Researcher: The target is a DUF6894 domain-containing protein from Sphingomonas: MRYFFHINDGKDLRDSVGVEFASTHEARLQAVQTAGALIADNAHQFWAAEEWSMVVTDADNLILFMLTFNGTMAPAAEQLIRLPQHFLPQIGIPRSGA

The starting nanobody is: QVQLVESGGGLVQAGGSLRLSCAASGYLSSFYLMGWFRQAPGKEREGVAAMRPYIPATLYADSVKGRFTISRDKGKNTVYLQMDSLKPEDTATYYCAAEEYSGGENIWDHWGQGTQVTVSS

Computed backbone of the complex, before any changes:
Amino acid sequence: MRYFFHINDGKDLRDSVGVEFASTHEARLQAVQTAGALIADNAHQFWAAEEWSMVVTDADNLILFMLTFNGTMAPAAEQLIRLPQHFLPQIGIPRSGA
Amino acid sequence: QVQLVESGGGLVQAGGSLRLSCAASGYLSSFYLMGWFRQAPGKEREGVAAMRPYIPATLYADSVKGRFTISRDKGKNTVYLQMDSLKPEDTATYYCAAEEYSGGENIWDHWGQGTQVTVSS
């Protein structure tokens, strides 16, 4: 089956060629490896957009799965929120508005 | 501006091998495709090989399948074309090219100056 890896890093980057994989498991593994490499190599641009996403489709643009990566700044007064030492399970981290 | 610089061309006897290199001055992450084209005198430019820099996918012209291999160097902005079992008909100027991501059009945005490959019988 042919999988199409569309990326949005603040700009919509369409895949017009695609890649053949024998299974969805292989496509999902490749998606993670590709997303990790692209984010790492473009770390200087990561914070310029609200979200980094990859949408994987078939040839008819049916969404099969997607990956999202978000960075969240603390609310406007960063010094007001501290992660307590030794209080780590189940702590929710606040998100900035999207 | 992005610059592509080819190297590794030369004169080789039929049955021999050459390895072409294409060094990019920009980020490979900006490119959807990188590849090689060739043009012999009096002929139209033709695609030879292409790859996706961040996905293990390659494309080859039928005339070079099994003889040519495109690859990239890990951690470097360089794409290679290994050319084995060379034939006189492989004689051409070889161009490195790159396509940036686009809205679904295959438009090769960047080109090198070319490197000459001459295969003698």

Modeller: All structures and changes in binding here are computed predictions, not measurements.

Researcher: What do the binder substitutions Ser29Lys, Gly103Ser and Gly104Thr do together?

Modeller: Predicted affinity is lower, so the start remains the running best. Ser29 in CDR1 hydrogen-bonds to target Asn42, while the CDR3 glycines make little or no contact. The variant cannot be placed reliably, leaving the cause unclear.

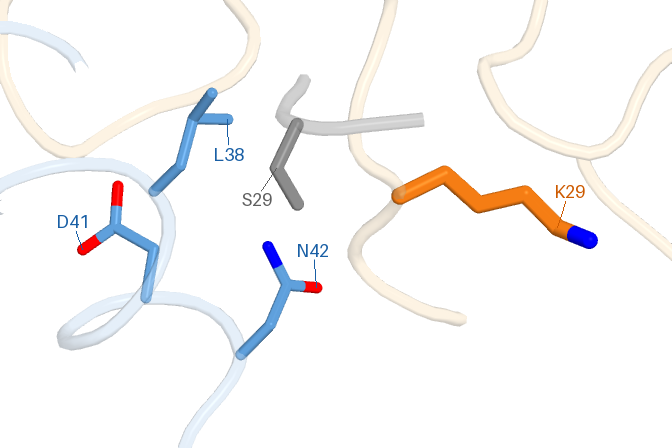
Ser29Lys laid onto the earlier pose near target Leu38, Asp41 and Asn42, with the old side chain gray, the new orange and target residues blue. Only one of the repeated predictions is pictured each time, with dashes for its possible hydrogen bonds; the text follows the consensus of the predictions, so the two can differ.

Researcher: What about Tyr101Trp in CDR3?

Modeller: It ranks higher and is kept. Tyrosine rests against target Leu13, whereas tryptophan also reaches Ile7 and Arg14. Its larger ring probably covers more nonpolar surface.

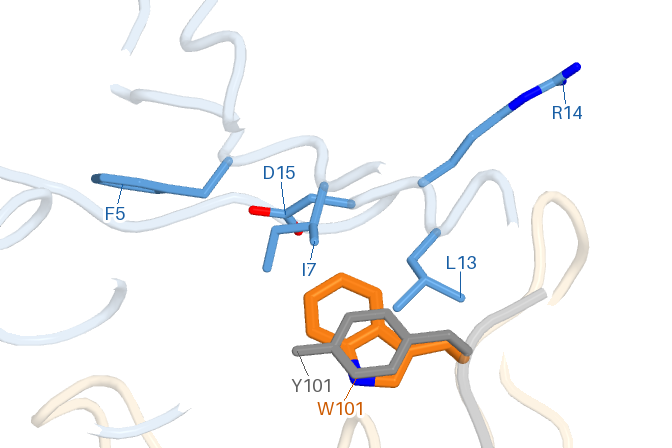
Tyr101Trp with target Ile7, Leu13 and Arg14.

Researcher: And Tyr54Asp in CDR2?

Modeller: Predicted affinity is far lower. Tyr54 lies against Ala37 and Leu38 on a target helix, hydrogen-bonding to Asp41 and, through backbone, to Thr34. The variant's position is uncertain, but aspartate would remove the ring and could repel Asp41.

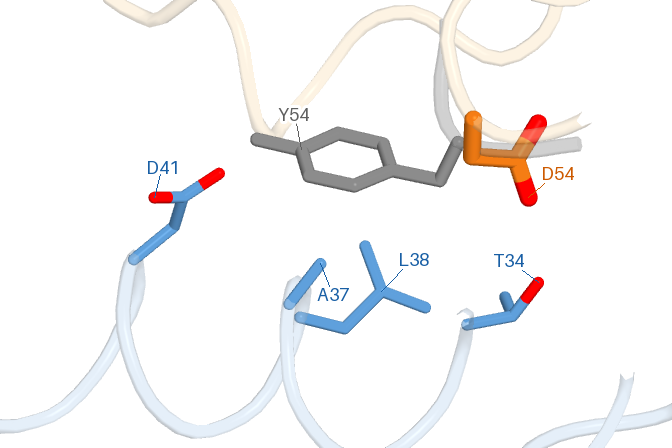
Tyr54Asp with target Thr34, Ala37, Leu38 and Asp41.

Researcher: How do Leu28Ile, Phe31Ile and Arg52His fare?

Modeller: They rank far lower, and no dependable complex emerges. Neither CDR1 position has a steady contact beforehand, but Arg52 in CDR2 forms a salt bridge with target Asp15. Shorter, mostly neutral histidine is the likely problem, though this step does not isolate it.

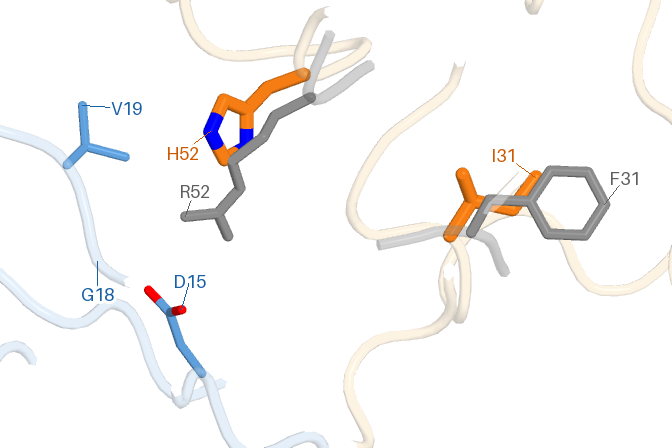
Arg52His and Phe31Ile with target Asp15, Gly18 and Val19.

Researcher: What does Ile55Phe do in CDR2?

Modeller: It is computed to be favorable and joins the running best. Both side chains contact target Phe5, Val19 and Thr34, but the ring may fill this largely hydrophobic patch better. Binder Pro56 gains contact with target Phe21, while framework Arg72 loses a salt bridge to target Asp41.

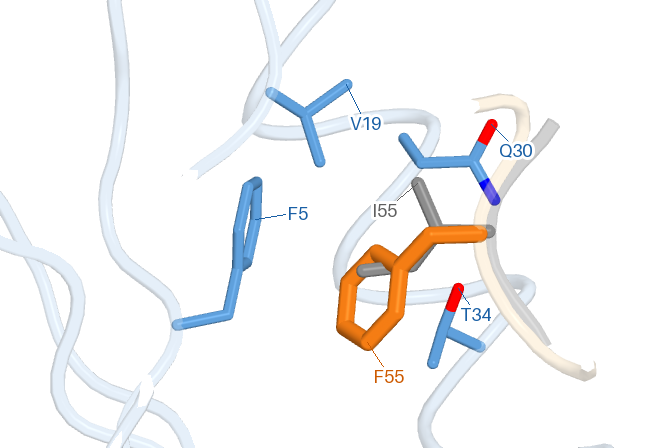
Ile55Phe with target Phe5, Val19 and Thr34.

Researcher: And next door, Pro56His?

Modeller: That ranks far lower. Proline sits against target Phe21 and Gln30, whereas histidine only grazes Gln30 and Gln33.

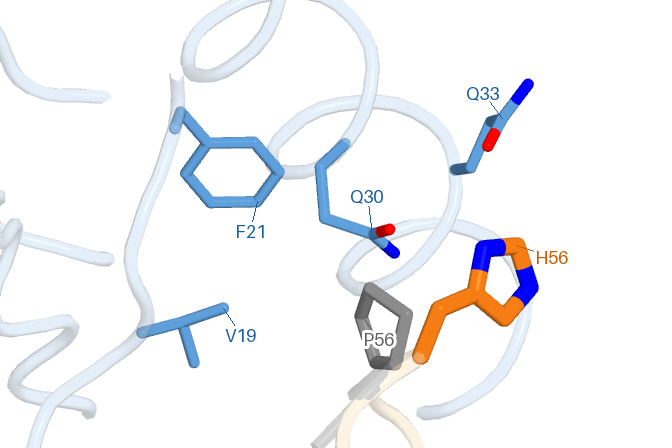
Pro56His with target Phe21, Gln30 and Gln33.

Researcher: What about Pro56Leu?

Modeller: Predicted affinity is again far lower, so proline stays. Leucine merely brushes target Gln30, although binder Arg72 regains its salt bridge. Polar and nonpolar replacements both lose packing, suggesting that proline's compact shape or its restraint of the loop matters.

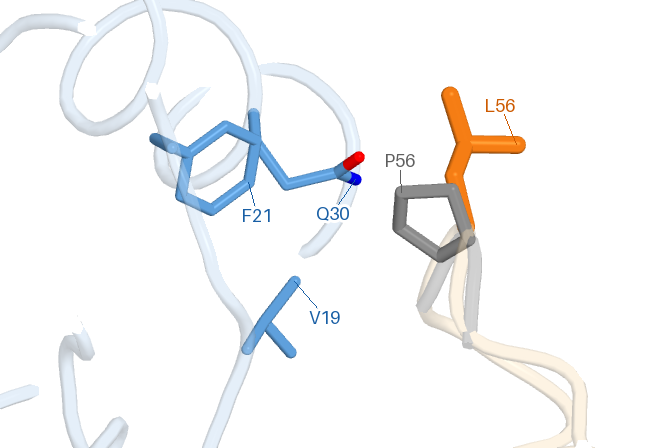
Pro56Leu with target Val19, Phe21 and Gln30.

Researcher: How does Arg52Leu compare with the running best?

Modeller: It is computed to be strongly unfavorable. Leucine cannot pair with target Asp15 and hardly reaches Val19. Binder Tyr32 also loses its hydrogen bond to the target's Ser16 backbone, and Pro56 leaves target Phe21. The Arg72 bridge returns, but apparently cannot compensate.

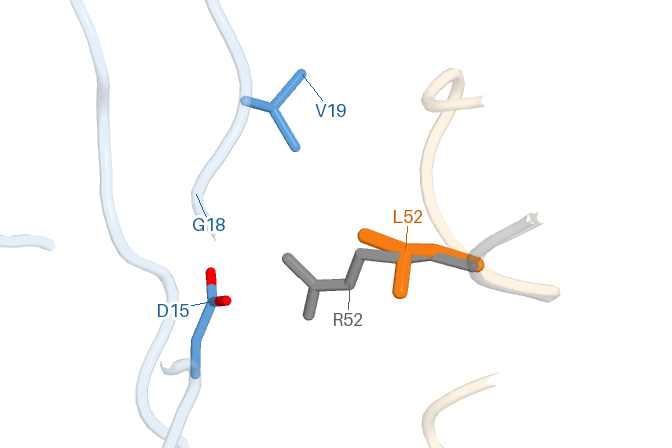
Arg52Leu with target Asp15, Gly18 and Val19.

Researcher: What happens with Tyr54Lys?

Modeller: It ranks far lower. Lysine retains the contacts with target Thr34, Ala37 and Leu38 and makes a salt bridge with Asp41. However, binder Tyr27 loses target His44, and Ser29 loses target Asn42. A complementary charge seems a poor replacement for the ring, which may help seat CDR1 too.

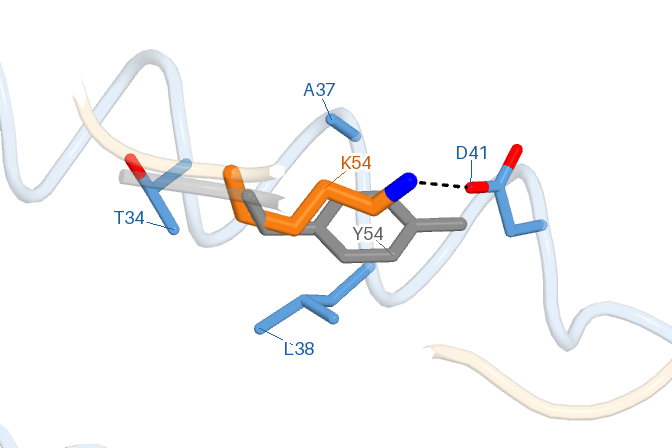
Tyr54Lys with target Thr34, Ala37, Leu38 and Asp41.

Researcher: And a step combining Arg52Tyr, Ala57Ser, Glu105Pro and Ile107Asp?

Modeller: Predicted affinity is much lower. Tyr52 contacts target Val19 and hydrogen-bonds to the Gly18 backbone, but the Asp15 bridge is gone. Pro105 gives up glutamate's hydrogen bond to target Ser16, while positions 57 and 107 make little or no contact either way. Binder Tyr32 also loses its bonds to the target backbone. The missing bridge is plausibly costly, but the effects cannot be separated.

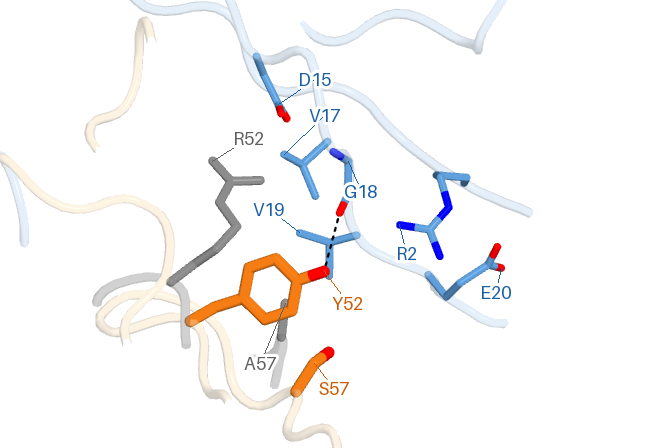
Arg52Tyr and Ala57Ser with target Asp15, Gly18, Val19 and Glu20.

Researcher: What does Phe55Arg give?

Modeller: It is computed to be very unfavorable, with no reliable placement. Arginine would put a charge where phenylalanine meets target Phe5, Val19 and Thr34, and burying it there is probably expensive.

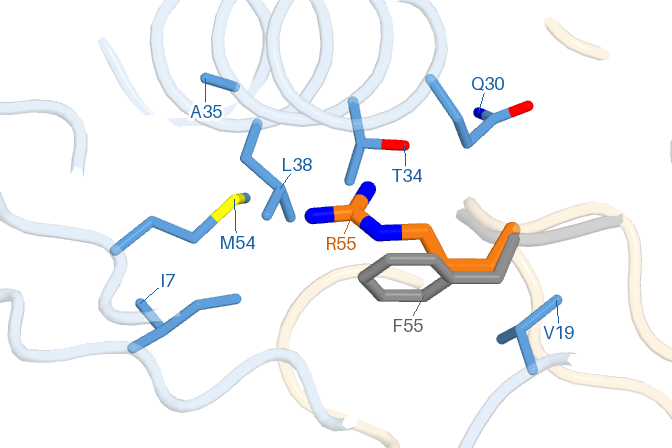
Phe55Arg laid onto the earlier pose near target Ile7, Val19, Thr34 and Leu38.

Researcher: How about Ser29Trp, Arg52Gln and Phe55Gln?

Modeller: Together they rank far lower. Trp29 trades serine's hydrogen bond for packing against target Asp41 and Asn42. Gln52 hydrogen-bonds to target Asp15 without pairing charges, and Gln55 touches the same patch as phenylalanine with a polar group. Keeping the same partners seems insufficient when the chemistry changes, though no single substitution can be blamed.

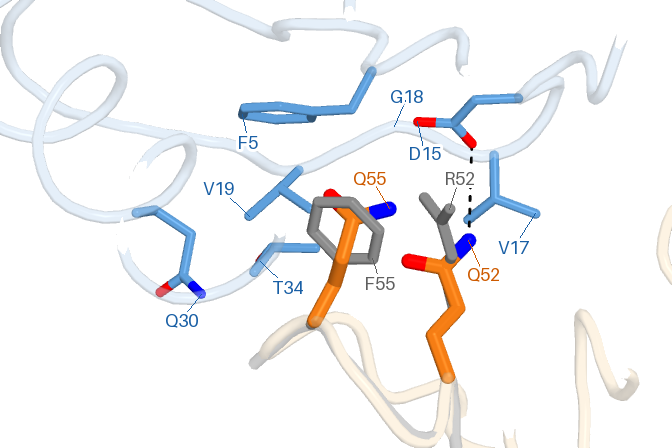
Phe55Gln and Arg52Gln with target Phe5, Asp15, Val19 and Thr34.

Researcher: And Ser29Tyr, Tyr54Lys and Trp101Asn?

Modeller: Predicted affinity is far lower, and the binding geometry is unresolved. Removing the rings that meet the target's helix and its Ile7 and Leu13 patch could explain this, especially as Tyr54Lys alone ranks far lower. Tyr29 cannot be judged here.

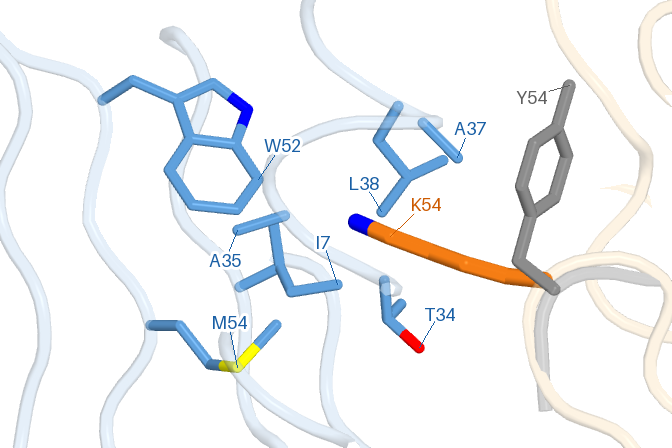
Tyr54Lys laid onto the earlier pose near target Thr34, Ala37, Leu38 and Trp52.

Researcher: What about Phe55Ser?

Modeller: It ranks much lower, so the running best still carries just Tyr101Trp and Ile55Phe. There is no trustworthy pose, but serine is probably too small and polar to cover target Phe5, Val19 and Thr34.

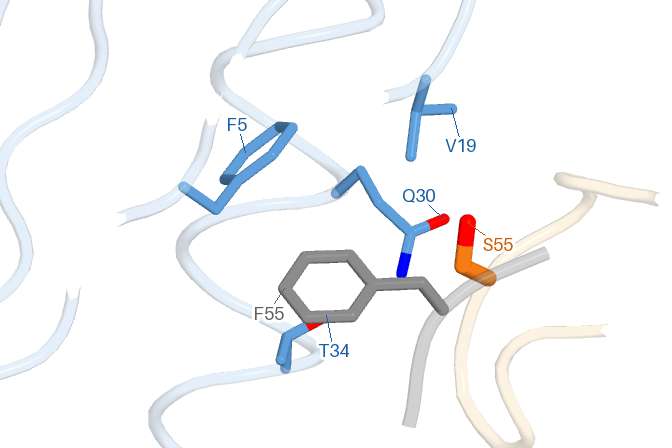
Phe55Ser with target Phe5, Val19 and Thr34.

Researcher: What comes of Ser29Tyr, Tyr32Asn, Ser102Gly and Gly103Ser?

Modeller: Predicted affinity is higher, and all four are carried forward. In CDR1, Tyr29 replaces a hydrogen bond with packing against target Leu13 and Asn42. Asn32 keeps the hydrogen bond to target Asp15 but loses tyrosine's packing and bonds to the backbone.

In CDR3, previously unengaged position 102 forms a backbone-to-backbone hydrogen bond with target Arg14, perhaps helped by glycine's flexibility, and Ser103 grazes target Ser16. Binder Arg52 gains target Val17 and Gly18, and Phe55 gains target Gln30, while Pro56 and Trp101 lose target Phe21 and Arg14, respectively. The credit belongs to the combination.

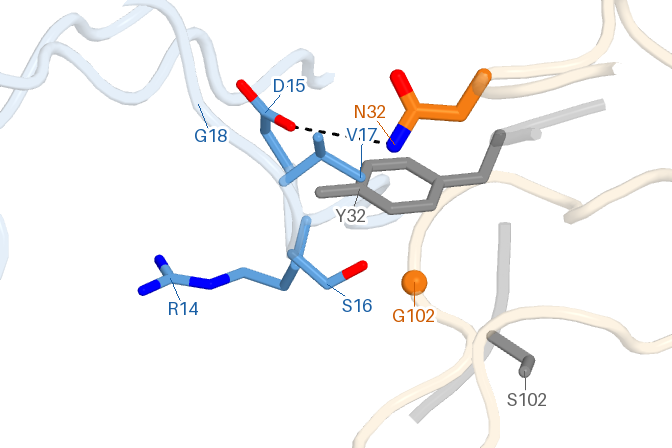
Tyr32Asn and Ser102Gly with target Arg14, Asp15, Ser16 and Val17.

Researcher: And Glu99Lys, Glu105Pro and Asp109Thr in CDR3?

Modeller: This step is computed to be favorable and is kept. Lys99 loses glutamate's hydrogen bond to target Ser16 and only skims Ser16 and Val17. Positions 105 and 109 have no steady contact before or after, while binder Asn32 and Leu33 now meet target Val17. The contacts explain this only partly; removing negative charge may also help against a site bearing several aspartates.

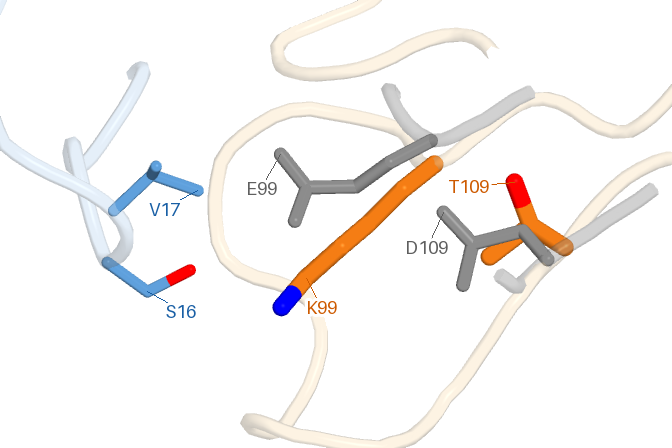
Glu99Lys and Asp109Thr with target Ser16 and Val17.

Researcher: Which design is best overall?

Modeller: The one carrying Ser29Tyr, Tyr32Asn, Ile55Phe, Glu99Lys, Tyr101Trp, Ser102Gly, Gly103Ser, Glu105Pro and Asp109Thr. Its predicted affinity is far higher than the start's, and its interface is modelled with confidence: QVQLVESGGGLVQAGGSLRLSCAASGYLYSFNLMGWFRQAPGKEREGVAAMRPYFPATLYADSVKGRFTISRDKGKNTVYLQMDSLKPEDTATYYCAAKEWGSGPNIWTHWGQGTQVTVSS

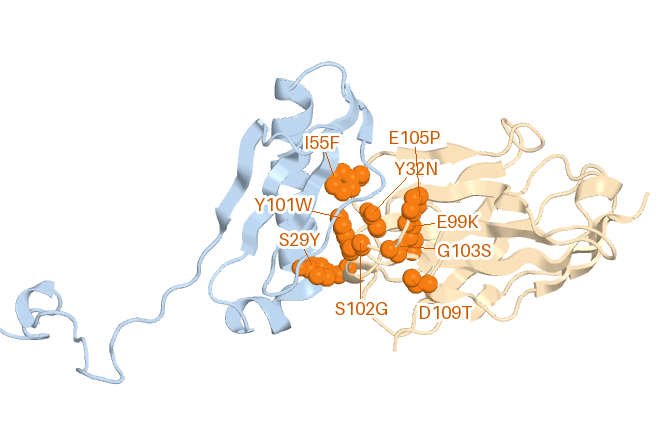
The final complex, with the target pale blue, the binder pale orange and side chains that differ from the start as orange spheres.

Researcher: What does this target want from a binder?

Modeller: The predictions favor an interface built on CDR2: arginine at 52 to pair with target Asp15, tyrosine at 54 along the target helix, phenylalanine at 55 over target Phe5 and Val19, and proline at 56 beside target Gln30. In CDR3, they favor tryptophan at 101 against target Ile7 and Leu13.

Binder Tyr29, Asn32, Gly102, Ser103 and a less acidic CDR3 are supported only in combination. In the final model, Tyr29 also hydrogen-bonds to target Asp9 and Trp52.

The predictions argue against removing the charge at 52, exchanging the ring at 54 for either charge, putting polar or charged side chains at 55, or replacing Pro56 with something bulkier.